# Fitting a nanobody to a Blautia protein

The surface this nanobody covers is a patch of helices and loops, where hydrophobic side chains lie among many acidic ones. It belongs to a transposon-transfer assisting family protein from an unclassified Blautia, possibly a single domain of it. Nothing here is measured: both structures and outcomes are computer predictions.

Target: MKLTVEEMILMKSFDHSKRSTAVASIAAEVTSMTDPELKKMCMDLKEKIAAMPDSEFTAIDFTVYDEDLVNAG

Starting nanobody: QVQLQESGGGLVQPGGSLRLSCAASGDTSGVLVNGWYRQAPGHQRELVAVKYAFSGTGYTESVKGRFTISRDNARKMVYLQMNSLKPEDTAVYYCNAIQIRRGGGGYRAQDYWGQGTQVTVSS

Predicted starting complex, target first:
């Protein structure tokens, strides 16, 4: 299961040091979110990461450079 | 749409400090990444600092320990505190925002740029 560029950007917005931390970080932040569209995006990502094996999550390269961020969109 | 406007640039002596401000307006929901970039004459634009909405910050090596990015969500402001300025920091500084929105059957990232503010470090 691969993350899209947009999902990578969203995931980088949270602690993503490992899968369990990523799931917990998203869960903690969504409880105080008031933007329903952002909340839905974060909950969808959390579900996707939670369904992923730890080994698959560890293989994701979160060292996406600024040129990838600039080219997004 | 998001509009960004920088301010706070100017002329400063080596060792001095400046605080750059980036004011955002428009629909800022879904802005998850903020950055400061700089461009000196004859050089490519380079990342200086990045702030992720729910996690940490990043800095290019040459500014670590001297520059600090921060974000005030209530005021829709992003700041770059620049301390211990050096002549090599002379550049036009741009703020950047990356917004994630729904569209096209999924999510789309859009980036927005300010027009820049000049920082000149000279004696």
């Amino acid at each position: 299961m691969k993350l899209t560029v947009e999902e990578m950007i969203l995931m980088k917005s949270f602690d993503h040091s490992k899968r369990s931390t990523a799931v917990a970080s998203i869960a903690a932040e969504v409880t105080s979110m008031t933007d329903p569209e952002l909340k839905k995006m974060c909950m969808d990502l959390k579900e996707k990461i939670a369904a992923m094996p730890d080994s698959e999550f560890t293989a994701i390269d979160f060292t996406v450079y600024d040129e990838d961020l600039v080219n997004a969109g | 749409q998001v509009q960004l406007q920088e301010s706070g640039g100017g002329l400063v002596q080596p060792g001095g400090s400046l605080r750059l401000s980036c004011a955002a307006s428009g629909d800022t929901s879904g802005v998850l990444v903020n950055g400061w970039y700089r461009q000196a004459p004859g050089h490519q634009r380079e990342l200086v600092a990045v702030k992720y909405a729910f996690s940490g910050t990043g800095y290019t090596e040459s500014v670590k320990g001297r520059f600090t990015i921060s974000r005030d969500n209530a005021r829709k402001m992003v700041y770059l505190q620049m301390n211990s300025l050096k002549p090599e920091d002379t550049a036009v500084y741009y703020c950047n925002a990356i917004q994630i929105r729904r569209g096209g059957g999924g999510y789309r990232a859009q980036d927005y740029w300010g027009q820049g503010t000049q920082v000149t470090v000279s004696s």

Numbering runs sequentially along each chain, without an antibody scheme. Each trial alters the baseline, the best design so far. Changed residues are the binder's, and the partners they touch are the target's.

## L32I and Y52W

Problem: Leu32 in CDR1 touches Leu10 and Leu38, while Tyr52 in CDR2 lies against Lys12 and Ser13. Do L32I and Y52W reduce predicted binding?

Solution: No, it holds about level, and the baseline stays. Ile32 trades Leu38 for Ile9, and Trp52 keeps both partners, suggesting that another large aromatic ring fits there.

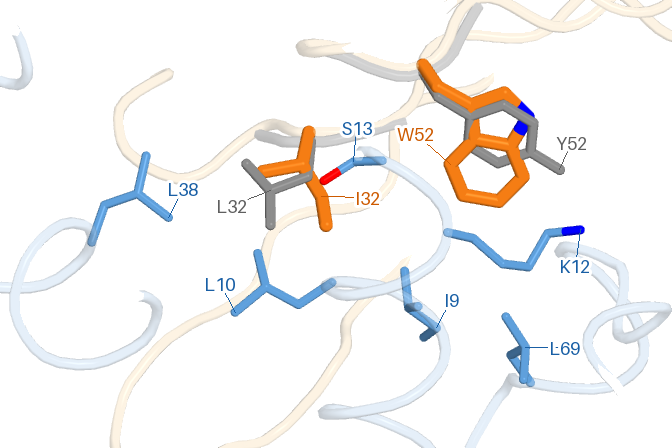
L32I and Y52W near Leu10, Lys12 and Ser13, with old side chains gray, new ones orange and target residues blue. Only one of the repeated predictions is pictured each time, with dashes for its possible hydrogen bonds; the description keeps to bonds found in a majority of the models.

## F54L and I100V

Problem: Phe54 in CDR2 touches Ser13, Phe14, Glu29 and Met33. Ile100 in CDR3 touches Glu6, Ile9 and Met41. Are F54L and I100V an improvement or a regression?

Solution: A regression in predicted binding, with no reliable placement on the target. Both side chains shrink and may leave hydrophobic surface uncovered, though neither can be blamed alone.

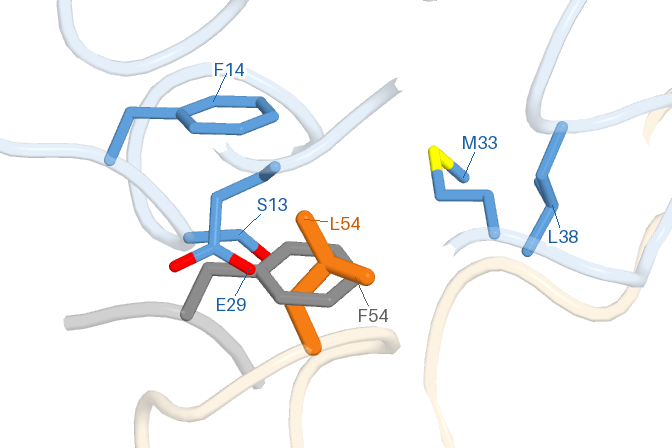
F54L beside the target's Phe14, Glu29 and Met33.

## Y52S

Problem: Tyr52 covers Lys12 and Ser13. Is the Y52S variant expected to bind less or more avidly?

Solution: Less avidly, and its position becomes uncertain. Serine keeps a hydroxyl but probably cannot replace the ring's broad contact.

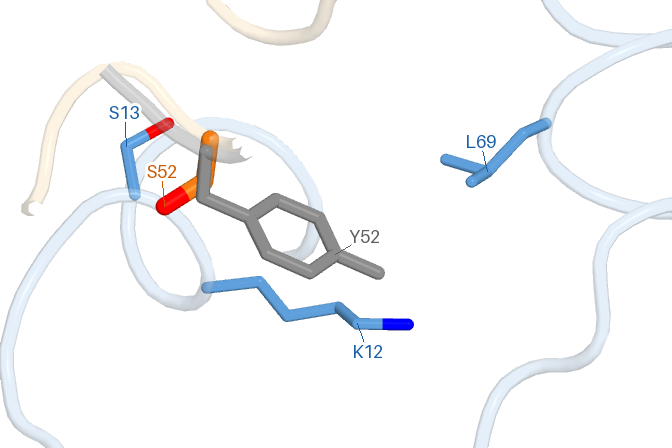
Y52S laid onto the earlier pose, beside the target's Lys12 and Ser13.

## L32V and S55A

Problem: Leu32 meets Leu10 and Leu38. Ser55 in CDR2 touches Phe14 and hydrogen-bonds to the backbones of Lys12 and Ser13. Would L32V and S55A be a step backward?

Solution: No, a predicted step forward, and both enter the baseline. Val32 now touches Ser13. Ala55 loses the Lys12 bond but keeps its other contacts, and the binder's Arg102 gains a backbone hydrogen bond to Glu37. Smaller side chains may let the loops settle better.

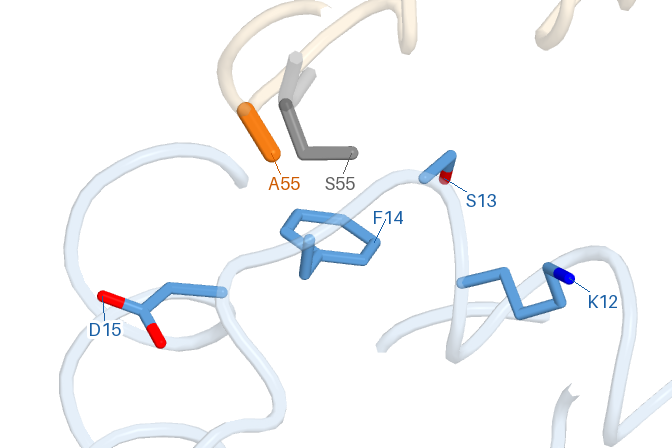
S55A near the target's Lys12, Ser13 and Phe14.

## I100L

Problem: Ile100 now rests on Ile9, Leu10 and Met41. With I100L, would the binder hold on more firmly?

Solution: Yes, more firmly in the prediction, and the change is kept. Leu100 adds Glu6 to those partners, although the binder's Val32 loses Ser13. Leucine branches farther from the backbone, which may suit this hydrophobic patch.

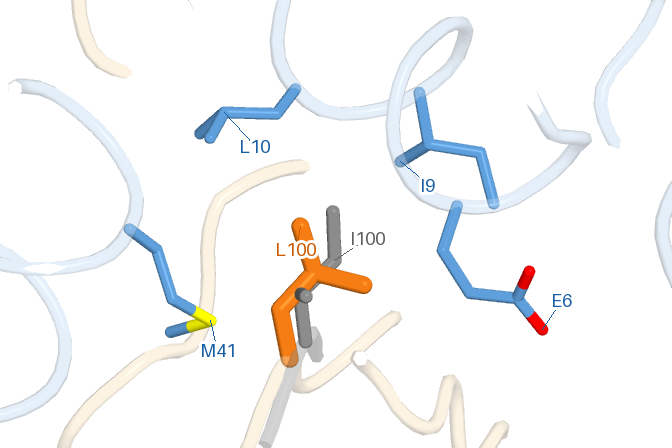
I100L among the target's Glu6, Ile9, Leu10 and Met41.

## R101Q and R102Y

Problem: In CDR3, Arg101 forms salt bridges with Asp35 and Glu37, and Arg102 touches Glu37 and Met41, with a backbone hydrogen bond to Glu37. How do R101Q and R102Y alter the interaction?

Solution: The computed interaction is diminished. Gln101 only grazes Glu37 and Met41, while Tyr102 touches Glu37 and Lys40 without the backbone bond. Losing the salt bridges is a plausible cause, but is not tested separately.

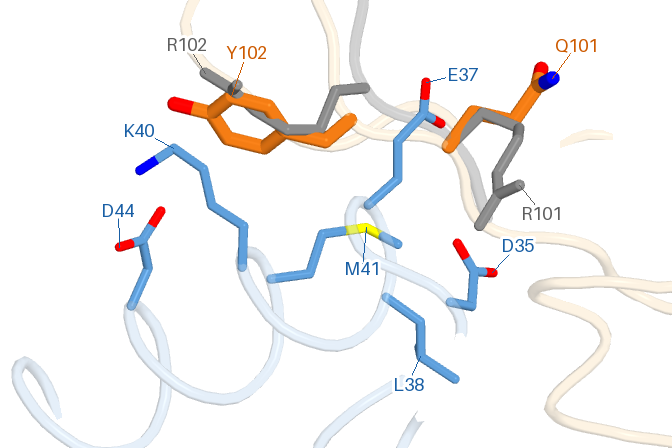
R101Q and R102Y near the target's Asp35, Glu37, Lys40 and Met41.

## G30S and Y107H

Problem: Gly30 in CDR1 makes a backbone hydrogen bond to Asp35. Tyr107 in CDR3 touches Glu6, Glu7 and Met41, and hydrogen-bonds to Met41's backbone. Do G30S and Y107H reduce predicted binding?

Solution: Yes, they reduce it. Ser30 keeps its bond and adds Leu38, while His107 loses Glu7 and the Met41 bond. The binder shifts and its Arg101 loses both salt bridges, which may explain the decline.

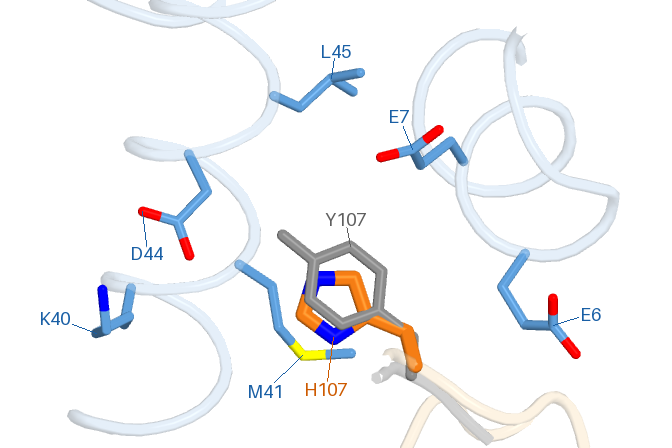
Y107H near the target's Glu6, Glu7 and Met41.

## F54L and Y107R

Problem: Phe54 sits against Ser13, Phe14, Glu29 and Met33, and Tyr107 against Glu6, Glu7 and Met41. Do F54L and Y107R bring improvement or regression?

Solution: A large predicted regression, with no dependable binding position. Both trials containing F54L lose ground, hinting that the ring matters, but each carries a second change.

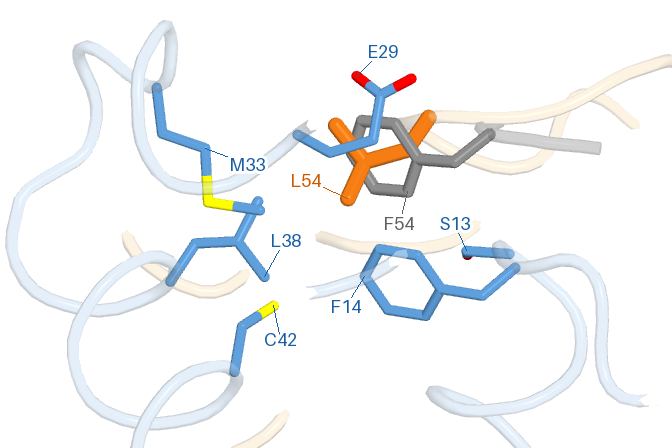
F54L near the target's Phe14, Met33 and Leu38.

## R102L

Problem: Arg102 lies along Glu37 and Met41, its backbone bonded to Glu37. Should the R102L variant bind less or more avidly?

Solution: More avidly, by prediction, so it becomes the baseline. Leu102 keeps the same contacts. Arginine forms no salt bridge here, and leucine probably suits Met41 while removing a positive charge near the target's Lys40.

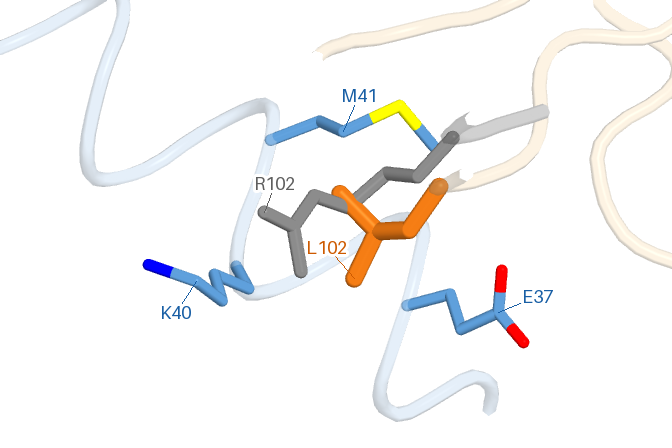
R102L beside the target's Glu37, Lys40 and Met41.

## G58I and Y107Q

Problem: Gly58 in CDR2 has no lasting partner, while Tyr107 touches Glu6, Glu7 and Met41. Would G58I and Y107Q set the binder back?

Solution: No, predicted binding advances, and both are kept. Ile58 also lacks a steady partner, and Gln107 retains only Glu6 and Met41. Elsewhere, the binder's Val32, Tyr37 and Tyr52 gain Leu38, Glu67 and Asp66 respectively, so the benefit may be indirect.

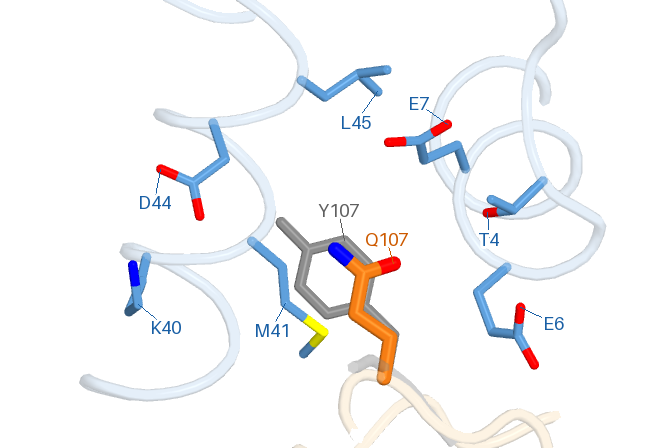
Y107Q near the target's Glu6, Glu7 and Met41.

## Q107Y

Problem: Gln107 touches Glu6 and Met41. Would restoring tyrosine with Q107Y give a firmer hold?

Solution: No, the modelled hold is about the same, and Gln107 stays. Tyrosine regains Glu7 and the bond to Met41's backbone to no clear advantage. This points to G58I as the likely source of the previous gain.

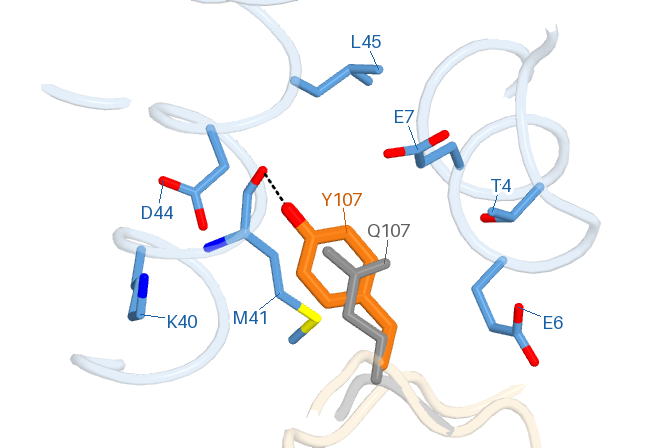
Q107Y beside the target's Glu6, Glu7 and Met41.

## F54Y and Q110Y

Problem: Phe54 touches Ser13, Phe14, Glu29, Met33 and now Leu38. Gln110 in CDR3 has no steady partner. How do F54Y and Q110Y affect the interaction?

Solution: The predicted interaction is enhanced, and both carry forward. Tyr54 keeps most contacts, including a backbone hydrogen bond with Ser13, Tyr110 finds no steady partner, and the binder's Leu102 gains Lys40. These small differences do not clearly explain the gain.

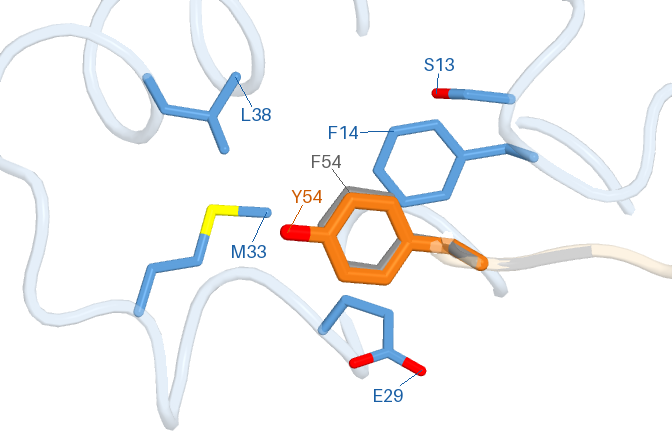
F54Y among the target's Ser13, Phe14, Glu29, Met33 and Leu38.

## Y52H

Problem: Tyr52 touches Lys12, Ser13 and Asp66, and now hydrogen-bonds to Asp66. Does Y52H reduce predicted binding?

Solution: Yes, sharply. His52 stays on Lys12 and Ser13 and bonds to Lys12's backbone, but loses Asp66. The binder's Val33 also loses Asp66, and its Arg45 loses a salt bridge with Glu67. The smaller ring seems too short to span the site.

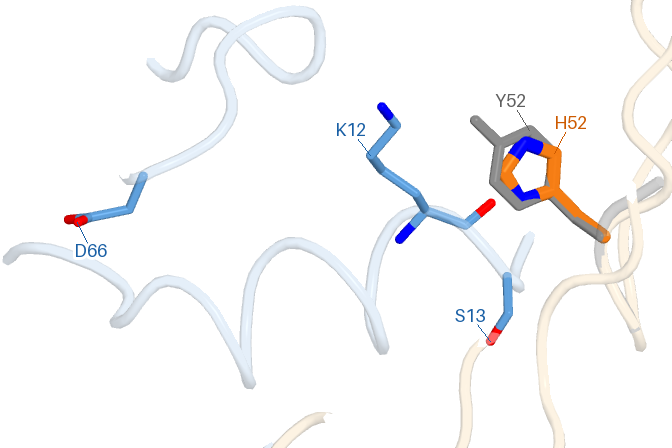
Y52H near the target's Lys12, Ser13 and Asp66.

## L100I

Problem: Leu100 rests on Ile9, Leu10 and Met41. Is L100I an improvement or a regression?

Solution: A predicted regression. Ile100 has the same partners, but the binder's Gly30, Val32 and Val33 lose Asp35, Leu38 and Asp66 respectively. Isoleucine's shape may seat the neighboring loop less well.

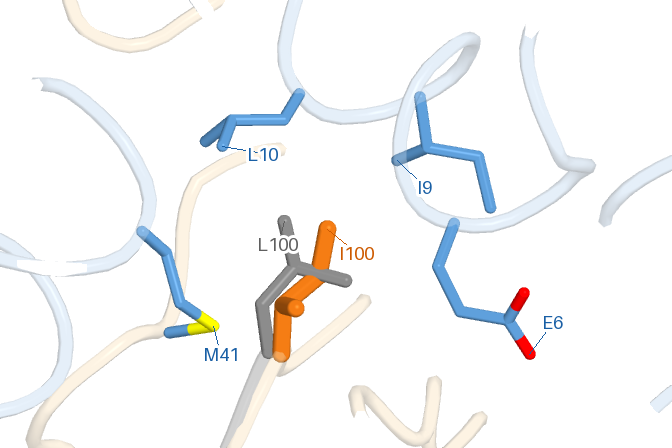
L100I against the target's Ile9, Leu10 and Met41.

## Y52V and L102I

Problem: Tyr52 spans Lys12, Ser13 and Asp66, while Leu102 touches Glu37, Lys40 and Met41. Is a variant with Y52V and L102I expected to bind less or more avidly?

Solution: Far less avidly, with no trustworthy arrangement of the complex. Another small residue at position 52 is the likely problem, although L102I may contribute.

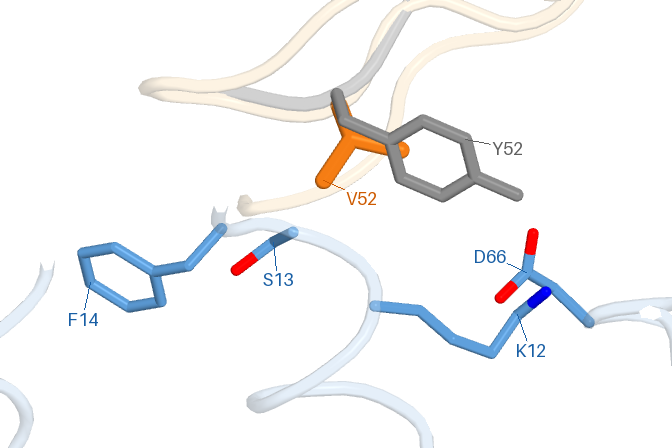
Y52V laid onto the earlier pose, near the target's Lys12, Ser13 and Asp66.

## G103R and A109N

Problem: In CDR3, Gly103 has no steady partner and Ala109 only brushes Glu6 and Ile9. Would G103R and A109N be a step backward?

Solution: No, a computed step forward, and both join the baseline. Arg103 forms a salt bridge with Glu37, and Asn109 hydrogen-bonds to Glu6 and touches Ile9. Both plausibly help by engaging acidic residues, even though the binder's Arg45 loses its bridge with Glu67.

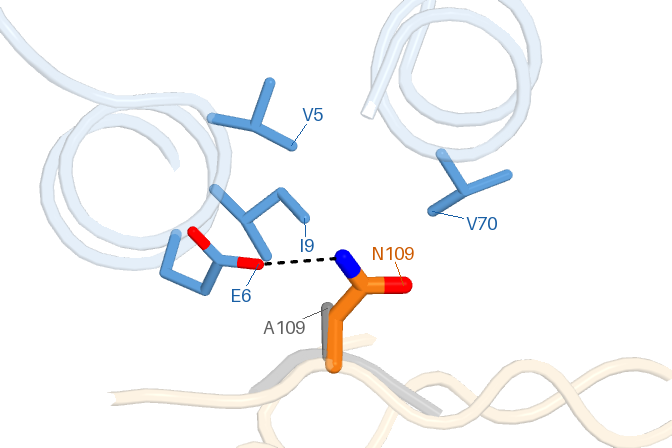
A109N near the target's Glu6 and Ile9.

## Y52K and L100R

Problem: Tyr52 hydrogen-bonds to Lys12 and Asp66, and Leu100 touches Glu6, Ile9, Leu10 and Met41. Would Y52K and L100R tighten the hold?

Solution: No, the predicted hold is far weaker, and the binder has no credible placement. Despite the acids nearby, losing a ring and pushing charge into a hydrophobic patch could each be costly.

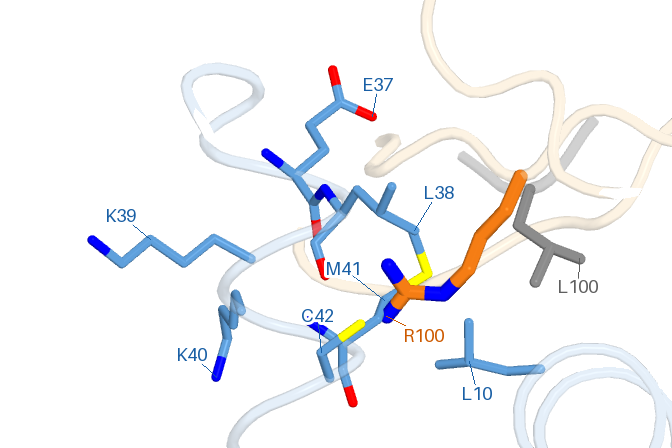
L100R laid onto the earlier pose, near the target's Leu10, Leu38 and Met41.

## What the target wants from a binder

The best design carries L32V, F54Y, S55A, G58I, I100L, R102L, G103R, Y107Q, A109N and Q110Y. It is predicted to bind far better than the start, with a confidently modelled interface.

Final nanobody: QVQLQESGGGLVQPGGSLRLSCAASGDTSGVVVNGWYRQAPGHQRELVAVKYAYAGTIYTESVKGRFTISRDNARKMVYLQMNSLKPEDTAVYYCNAIQLRLRGGGQRNYDYWGQGTQVTVSS

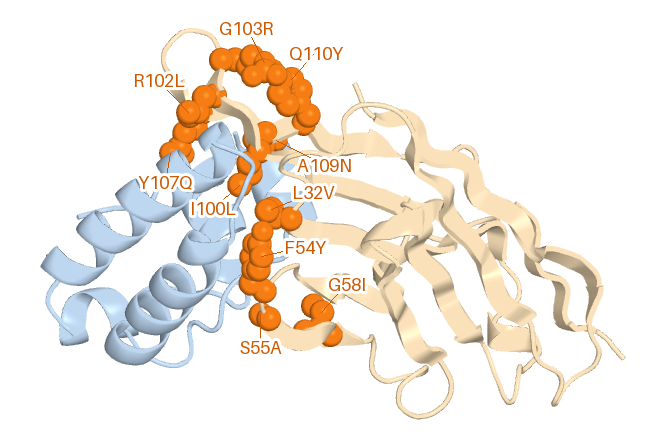
The final complex, with the target pale blue, the binder pale orange and side chains that differ from the start as orange spheres.

In CDR2, the predictions favor a large aromatic at binder position 52, where tyrosine spans Lys12, Ser13 and Asp66. They also appear to favor a ring at 54, against Phe14 and Met33, with the backbones of 54 and 55 bonded to Ser13.

In CDR3, they favor leucine at 100, over Ile9, Leu10 and Met41, and at 102, beside Met41 and Lys40. The acidic rim seems best met by arginines at 101 and 103, toward Asp35 and Glu37, and asparagine at 109, toward Glu6. Position 107 accepts glutamine or tyrosine.

The predictions argue against serine or histidine at 52 and isoleucine at 100. On evidence from paired changes only, they also discourage leucine at 54, charge at 100 and giving up Arg101.